# Tuning a nanobody against a PadR family regulator

The surface this nanobody covered ran along two strands and their connecting loop, and extended onto neighboring helices. It offered a tryptophan, two consecutive prolines, several tyrosines and a scattering of charged side chains. The target was a transcription regulator containing a PadR N-terminal domain.

Target sequence: MAESQMRKGVLELMVLAVLDRHPSYGGALRDTLARADGMELSTGTLYPLLSRLRTSGVLATHWEESPVGPPRKIYSLTDVGRTRLAGLRDDWHTLSQAVTDILEGH

Starting nanobody: QVQLVESGGGLVQAGGSLRLSCAASGFLGGDSVIAWFRRAPGKEREFVAAILLSGGSTFYTDSVKGRFTISRDHAKNTVSLQMNSLRPEDTAVYYCATDDDGDRIHYWGQGTRVTVSA

Backbone model:
């Protein structure tokens, strides 16, 4: 398991970005994030974040029925969440450019 | 952790009724689901019915709608499956199961056998 303060610092951005494209339940989200660049998340890291984002109004949940199984709790972005994601995306672009400039001697 | 114990299985003639109970012990999240699955001889385990612990919404597979009713006793963390108009194809081992707060099913009971004779 790669545990990096850098990865933790951008976890909310990544969670919001994935859910914006594909609303999903926590397990599927964790699977998706684990495929990206080998990032593994414990349930002790991801689920407290999801809970906080729901409580703050960034995420909403709804129950999705299945013809072959019980319903699952699906997370999706609210309008507040889409605004938060846009801001985080802009912050990332600014930060990543600044870091790159410094690393390249600019 | 969470333990689930089923009861109420038995032998019944087609057209008859049975009531299954699932007693849950341990901590269940507020958004947890309690569900019934069944495994008929030679088949994979299939979903039957579910109830959300928050709000009490119920869900059923098509083959049991109108015949089975899932319900919850809030005070005792028990969930019941009332099975009416039973058919021989309802013969199966019935399992109670629960998820991790609306995520994947994680905890399973040992099962209770229901046999419906023609």
């Amino acid at each position: 398991m790669a545990e990096s303060q850098m990865r933790k610092g951008v976890l909310e951005l990544m969670v919001l970005a994935v859910l914006d494209r594909h609303p999903s339940y926590g397990g599927a989200l964790r699977d998706t994030l684990a495929r990206a660049d080998g990032m593994e998340l414990s349930t002790g890291t991801l689920y407290p974040l999801l809970s906080r984002l729901r409580t703050s109004g960034v995420l909403a949940t709804h129950w999705e029925e299945s013809p072959v199984g019980p319903p699952r709790k699906i997370y999706s972005l609210t309008d507040v969440g889409r605004t938060r994601l846009a801001g985080l995306r802009d912050d990332w672009h600014t930060l990543s450019q600044a870091v790159t400039d410094i690393l390249e001697g600019h | 952790q969470v333990q689930l114990v089923e009861s109420g299985g038995g032998l019944v003639q087609a057209g008859g009724s049975l009531r299954l109970s699932c007693a849950a012990s341990g901590f269940l999240g507020g958004d947890s689901v309690i569900a019934w699955f069944r495994r008929a001889p030679g088949k994979e385990r299939e979903f039957v019915a579910a109830i959300l612990l928050s709000g009490g919404s119920t869900f059923y597979t098509d083959s049991v709608k109108g015949r089975f009713t899932i319900s919850r006793d809030h005070a005792k963390n028990t969930v019941s499956l009332q099975m009416n108009s039973l058919r021989p194809e309802d013969t199966a081992v019935y399992y109670c199961a629960t998820d991790d707060d609306g995520d994947r099913i994680h905890y399973w009971g040992q099962g209770t056998r229901v046999t419906v004779s023609a």

All structures and binding effects here were computed, not measured. Residues are numbered sequentially along each chain, with no antibody numbering scheme. Each variant was made from the best design so far, called the incumbent, and CDR1, CDR2 and CDR3 are the nanobody's three binding loops.

## V33A, D100E and G102E

Combining V33A in CDR1 with D100E and G102E in CDR3 gave a poorer predicted binder. In the starting design, Val33 rested against the target's Trp63, Gly102 shared a backbone hydrogen bond with target Lys73, and Asp100 had no consistent partner. The variant could not be placed reliably, so the cause remained unclear.

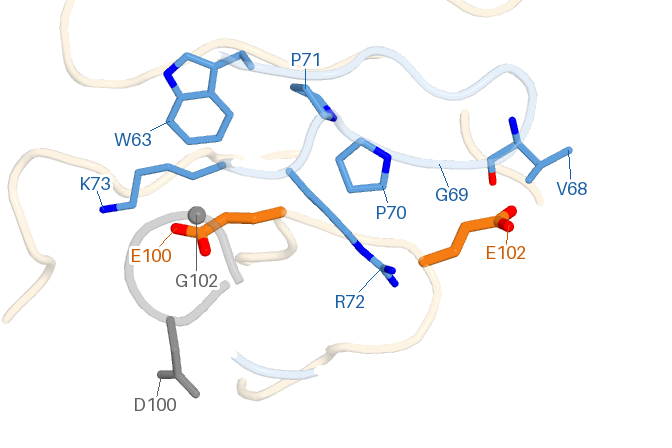
G102E and D100E are overlaid on the earlier pose near target Trp63, Arg72 and Lys73, with old side chains gray, new ones orange and target residues blue. Only one of the repeated predictions is pictured each time, with dashes for its possible hydrogen bonds; the text counts only contacts that most of the models share.

## G30D, V33A and D101T

With G30D, V33A and D101T, the nanobody was a better predicted binder and became the incumbent. Gly30 had lacked a steady contact, whereas Asp30 formed a salt bridge with target Arg54. Ala33 stayed against target Trp63. Position 101 traded its salt bridge and backbone hydrogen bond with target Lys73 for packing against Tyr47 and a backbone hydrogen bond to Tyr75.

The new charge pair plausibly helped, but the whole binder also shifted, and no single mutation could take the credit.

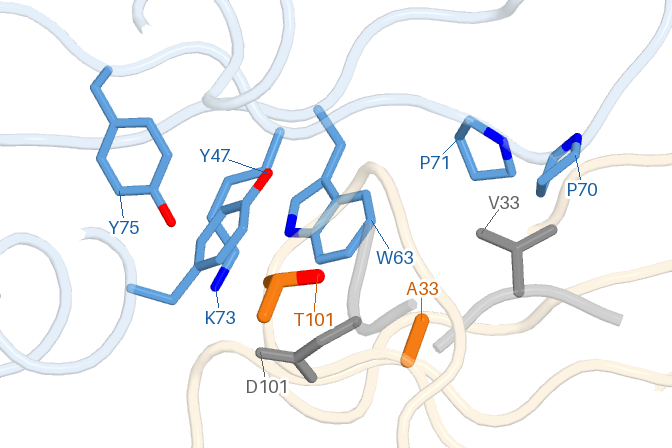
D101T and V33A are shown with target Tyr47, Trp63, Lys73 and Tyr75.

## S32H, L52A, D99M and D100E

S32H, L52A, D99M and D100E produced a better predicted binder, and all four were carried forward. Asp99 had lain against target Trp63, and Met99 also reached Pro70 and Pro71. A flexible, nonpolar chain probably suited those rings better than a carboxylate, although the change was not tested alone.

Ala52 kept leucine's contact with target Trp63, while binder Phe59 gained contacts with that tryptophan and target Glu64. Position 32 remained peripheral, and Glu100 preserved a backbone hydrogen bond to target Lys73. Binder Gly102 lost its own bond to that lysine.

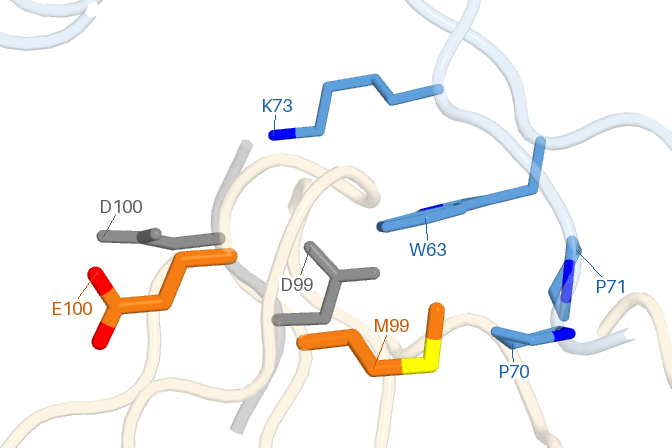
D99M and D100E appear beside target Trp63, Pro70, Pro71 and Lys73.

## D31G, A52L and F59T

The variant carrying D31G, A52L and F59T was a far poorer predicted binder, with no dependable placement. Glycine removed the carboxylate through which binder Asp31 paired with target Arg54 and Lys73. In CDR2, leucine added bulk beside target Trp63, and threonine replaced a ring that had spanned target Trp63, Glu64, Glu65 and Pro71. Any of these could have contributed.

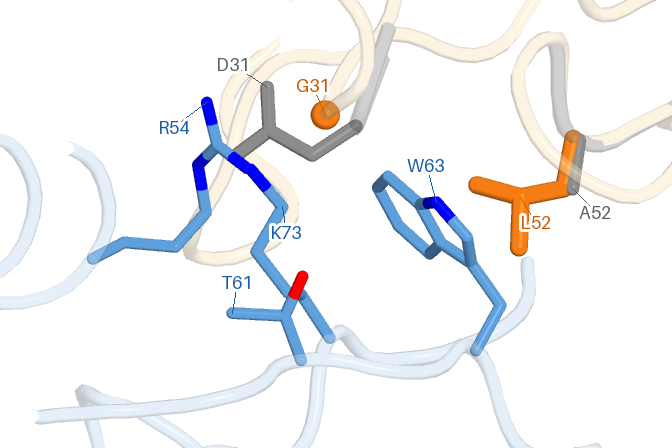
D31G and A52L are overlaid on the earlier pose near target Arg54, Trp63 and Lys73.

## D30Y, F59H, T101F and G102F

D30Y, F59H, T101F and G102F together made a much poorer predicted binder. Tyrosine could not reproduce Asp30's salt bridge to target Arg54, and histidine made the ring at 59 more polar. Bulky phenylalanines replaced Thr101, which had leaned on target Tyr47, and the lightly engaged Gly102. The resulting complex was too uncertain to separate these effects.

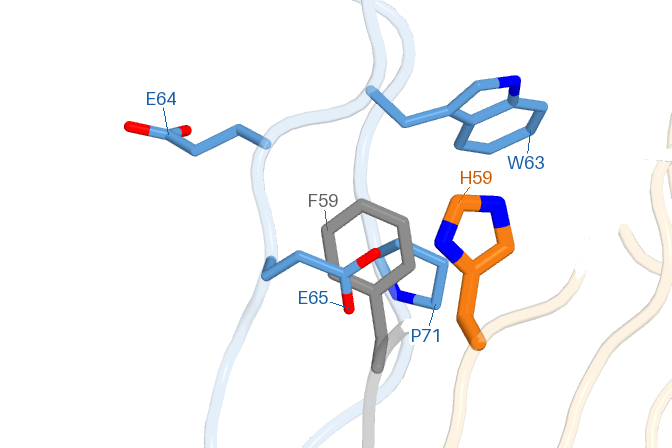
F59H is shown with target Trp63, Glu64, Glu65 and Pro71.

## F59N

On its own, F59N yielded a poorer predicted binder. Asn59 still touched target Pro71 but lost phenylalanine's contacts with Trp63, Glu64 and Glu65. A short, polar amide apparently could not cover this patch as a broad aromatic ring had.

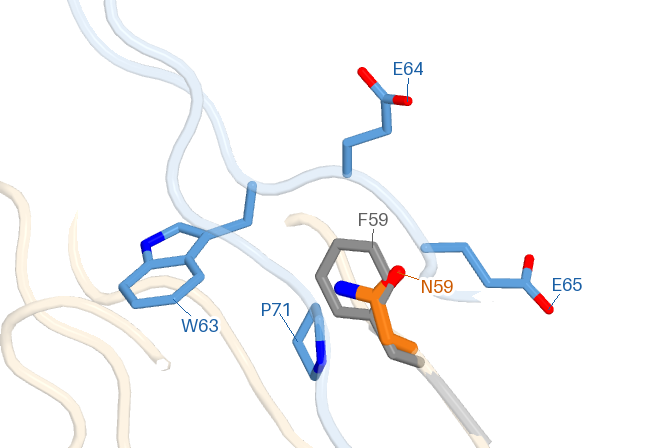
F59N appears among target Trp63, Glu64, Glu65 and Pro71.

## A50D, F59Y, E100Q and D103E

After A50D, F59Y, E100Q and D103E, the design was a far poorer predicted binder and had no well-defined position on the target. Ala50 had sat against target Pro71, where a charge may have been unwelcome. The milder mutations also involved contacts: Phe59's packing, Glu100's backbone bond to target Lys73 and Asp103's hydrogen bond to target Tyr47. None could be singled out.

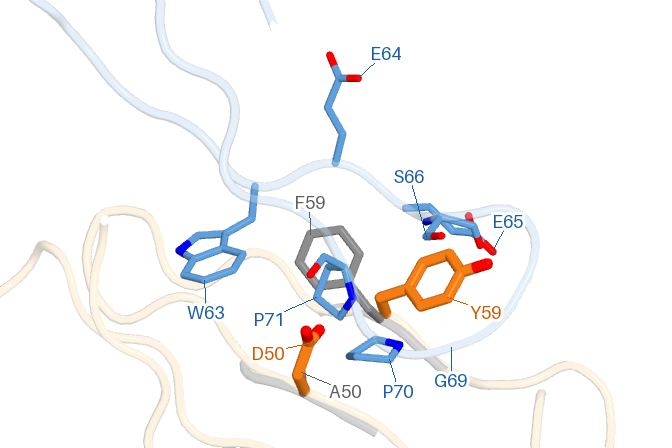
F59Y and A50D are overlaid on the earlier pose near target Trp63, Glu65, Pro70 and Pro71.

## D30P, A52S, E100D and G102N

D30P, A52S, E100D and G102N added up to a poorer predicted binder. Pro30 gave up the salt bridge to target Arg54, and binder Asp31 stopped packing against target Lys73. Ser52 stayed on target Trp63, Asp100 added a salt bridge to its backbone bond with target Lys73, and Asn102 reached target Pro70. The CDR1 losses may have outweighed the CDR3 gains.

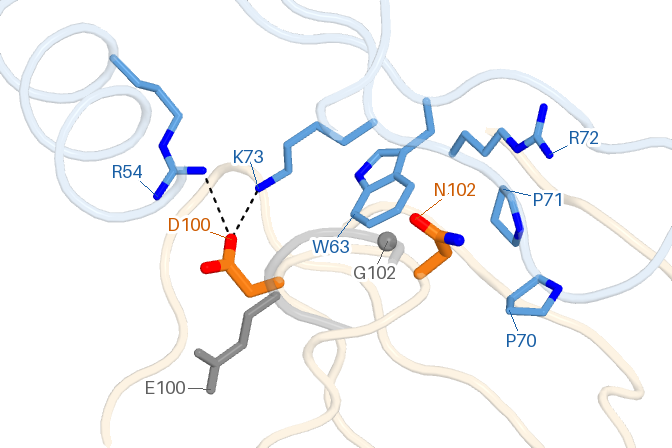
G102N and E100D are shown with target Pro70, Pro71, Arg72 and Lys73.

## F59V

The F59V variant was a poorer predicted binder than the incumbent. Valine retained contact with target Glu65 and Pro71 but fell short of Trp63 and Glu64. Together with F59N, this suggested that position 59 needed reach, and that being nonpolar was not enough.

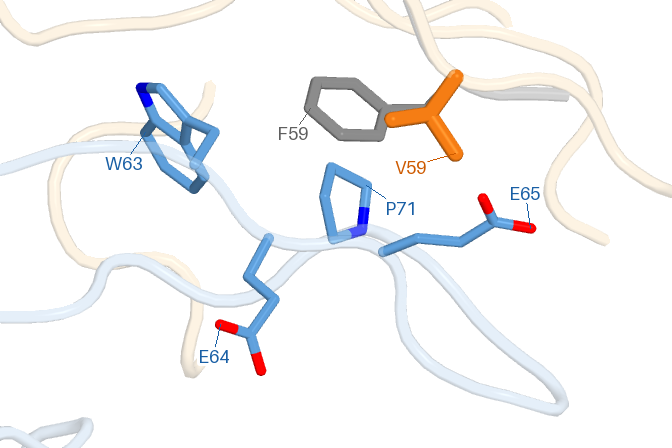
F59V is drawn beside target Trp63, Glu64, Glu65 and Pro71.

## A52W

A52W alone made the nanobody a far poorer predicted binder. Ala52 had fitted its methyl group against target Trp63, and a large indole probably crowded that spot. No trustworthy arrangement of the complex emerged to confirm a clash.

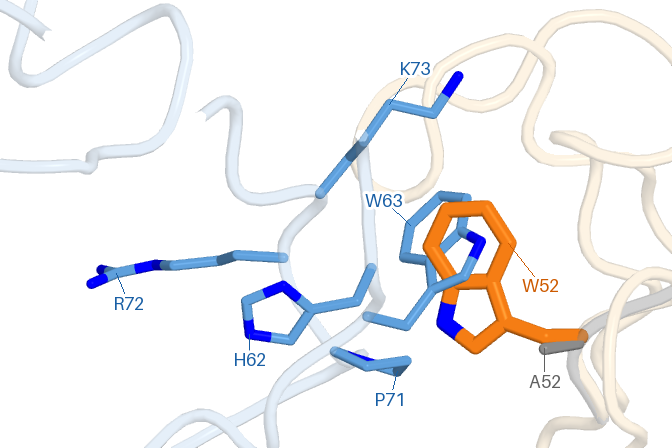
A52W is overlaid on the earlier pose near target His62, Trp63 and Pro71.

## D30T, D31L and A33V

Changing CDR1 with D30T, D31L and A33V left a much poorer predicted binder that could not be docked with confidence. Both aspartates were gone, so the loop could no longer form its salt bridges to target Arg54 and Lys73. That was a plausible cause, though the larger valine beside target Trp63 may also have mattered.

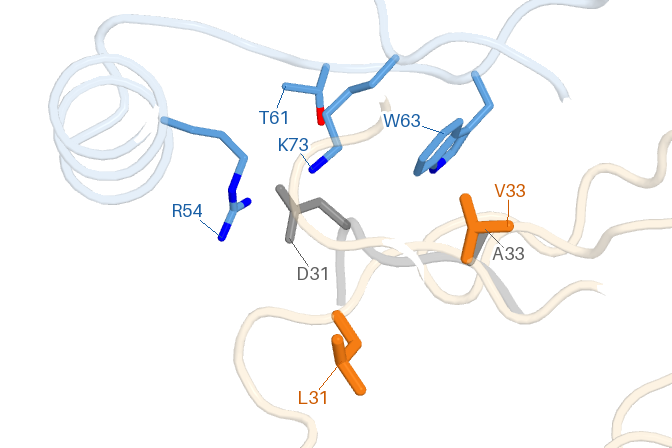
D31L and A33V are overlaid on the earlier pose near target Arg54, Trp63 and Lys73.

## H32Y

H32Y gave about as good a predicted binder as the incumbent, and was not adopted. His32 had only grazed target Trp63 and Lys73, and tyrosine merely brushed Trp63, consistent with a marginal role. Elsewhere, target Tyr47 lost its contacts with binder Asp103 and met binder Arg104 instead.

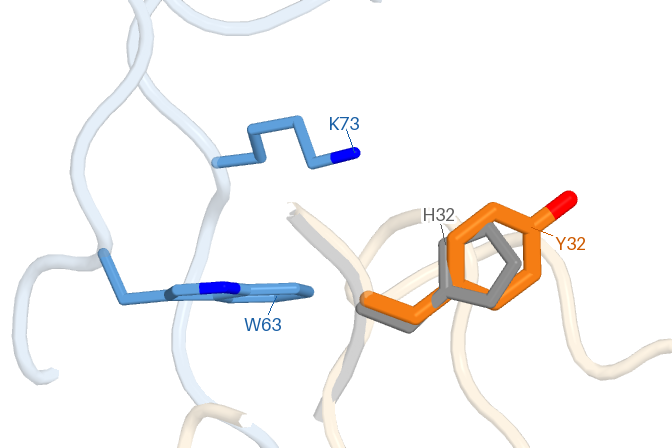
H32Y is shown with target Trp63 and Lys73.

## D31Q, A52E and G102F

Introducing D31Q, A52E and G102F resulted in a far poorer predicted binder. Glutamine removed the charge facing target Arg54 and Lys73, glutamate put a larger, charged group beside target Trp63, and phenylalanine added bulk where glycine had hardly made contact. With the variant's placement unresolved, all three remained suspects.

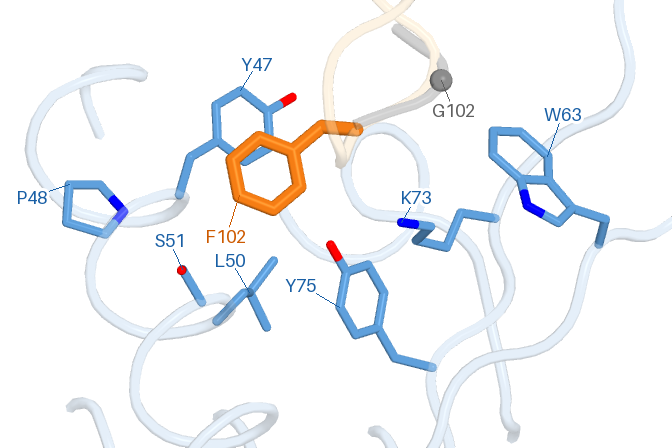
G102F appears with target Tyr47, Pro48, Ser51, Lys73 and Tyr75.

## D31W, H32Y, F59N and M99L

The combination of D31W, H32Y, F59N and M99L was a much poorer predicted binder, lacking a reliable structure for the complex. Separately, F59N had hurt and H32Y had been neutral. Losing binder Asp31's salt bridges, or replacing Met99 with a branched chain against target Trp63, Pro70 and Pro71, may have deepened the damage.

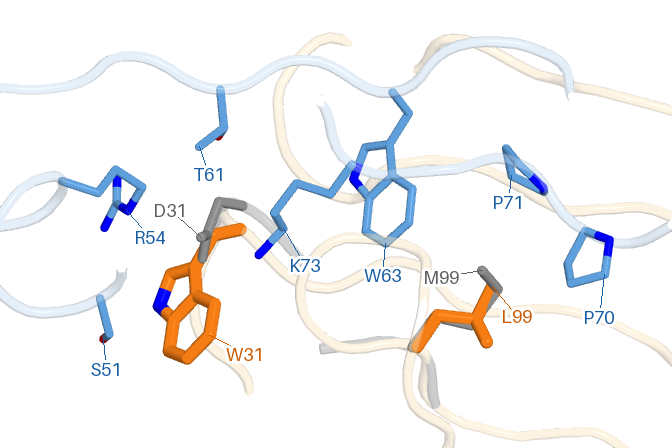
D31W and M99L are overlaid on the earlier pose near target Arg54, Trp63, Pro70 and Lys73.

## D31W

Tested singly, D31W gave a poorer predicted binder. Trp31 still lay against target Arg54 and kept the backbone hydrogen bonds to Trp63 and Lys73. However, the aspartate's salt bridges disappeared, as did the one between binder Asp30 and target Arg54. Packing seemed a poor substitute for negative charge at this basic patch.

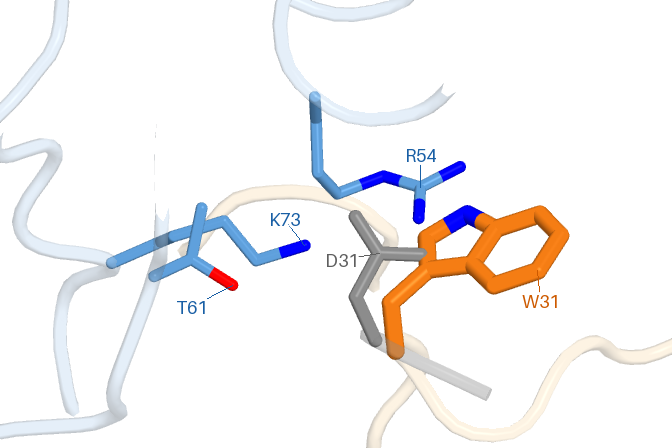
D31W is drawn with target Arg54, Thr61 and Lys73.

## A52L

A52L, which restored the starting residue, made a poorer predicted binder. Leucine touched target Trp63 as alanine had, but binder Phe59 lost contact with target Glu64, and binder Asp31 no longer packed against target Lys73. The extra bulk probably disturbed the surrounding fit, in line with the larger penalty for tryptophan.

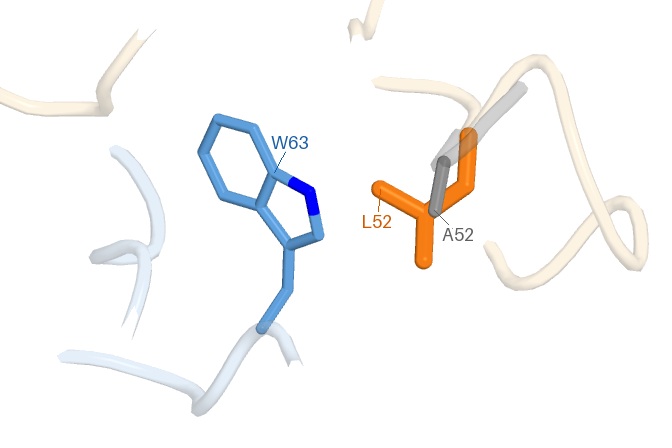
A52L is shown beside target Trp63.

## G102E

With G102E alone, the design was a better predicted binder and took over as incumbent. Glycine had only skimmed the surface, whereas Glu102 packed against target Tyr25 and Arg72 and hydrogen-bonded to the backbone of Lys73. Its length and hydrogen-bond-accepting tip likely explained the gain. Meanwhile, binder Arg104 picked up target Tyr47, and binder Met99 let go of target Pro71.

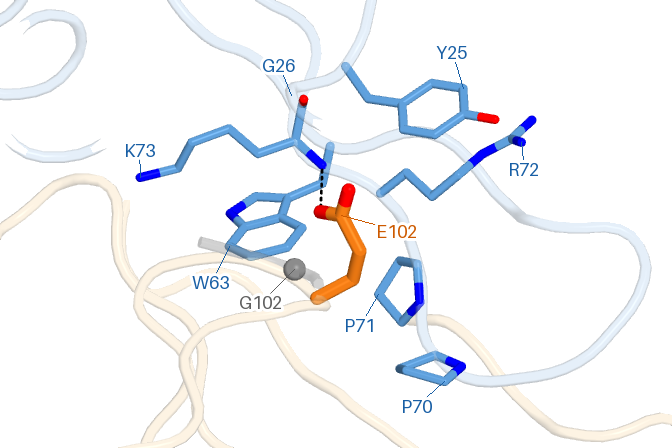
G102E appears among target Tyr25, Arg72 and Lys73.

## H32L, E100F and T101K

H32L, E100F and T101K turned the new incumbent into a far poorer predicted binder. Their own contacts explained little: Leu32 stayed peripheral, Phe100 kept the backbone bond to target Lys73, and Lys101 still met target Tyr47.

The harm may have been indirect. Binder Glu102 switched its hydrogen bonding from target Lys73 to Gly27 and Tyr47, while binder Asp31 and Asp103 lost hydrogen bonds to target Trp63 and Tyr47, respectively.

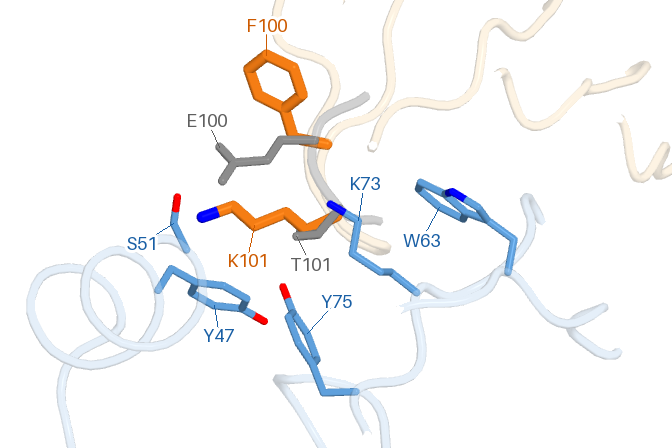
T101K and E100F are shown with target Tyr47, Trp63, Lys73 and Tyr75.

## The final design and what the predictions favored

The best design overall was the incumbent established by G102E, a far better predicted binder than the start. It carried G30D, S32H, V33A, L52A, D99M, D100E, D101T and G102E, and its interface was modelled with confidence.

Final sequence: QVQLVESGGGLVQAGGSLRLSCAASGFLGDDHAIAWFRRAPGKEREFVAAIALSGGSTFYTDSVKGRFTISRDHAKNTVSLQMNSLRPEDTAVYYCATMETEDRIHYWGQGTRVTVSA

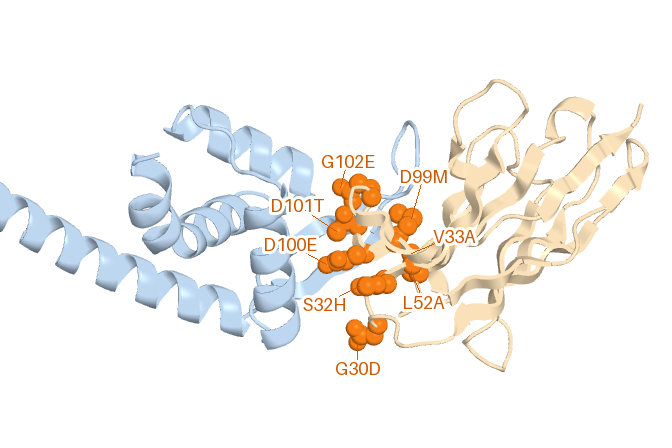
The final complex shows the target in pale blue and the binder in pale orange, with side chains that differ from the start as orange spheres.

Opposite the target's Arg54 and Lys73, the predictions favored aspartates at binder positions 30 and 31. Every variant that removed either fared worse, although only position 31 was tested alone.

Around target Trp63, Pro70 and Pro71, they favored nonpolar binder residues of suitable size: a broad phenylalanine at 59 and a small alanine at 52, accompanied by Ala33, Ala50, Met99 and framework Phe47. Shrinking 59 and enlarging 52 were the changes to avoid.

In CDR3, they favored a glutamate at 102 that reached the backbone of target Lys73, with binder Thr101, Asp103 and Arg104 gathered around target Tyr47. Variants with phenylalanine at 100, 101 or 102 did badly, though always alongside other mutations. These preferences also depended on context: V33A, D100E and G102E together made the starting nanobody a poorer predicted binder, yet all three belonged to the final design.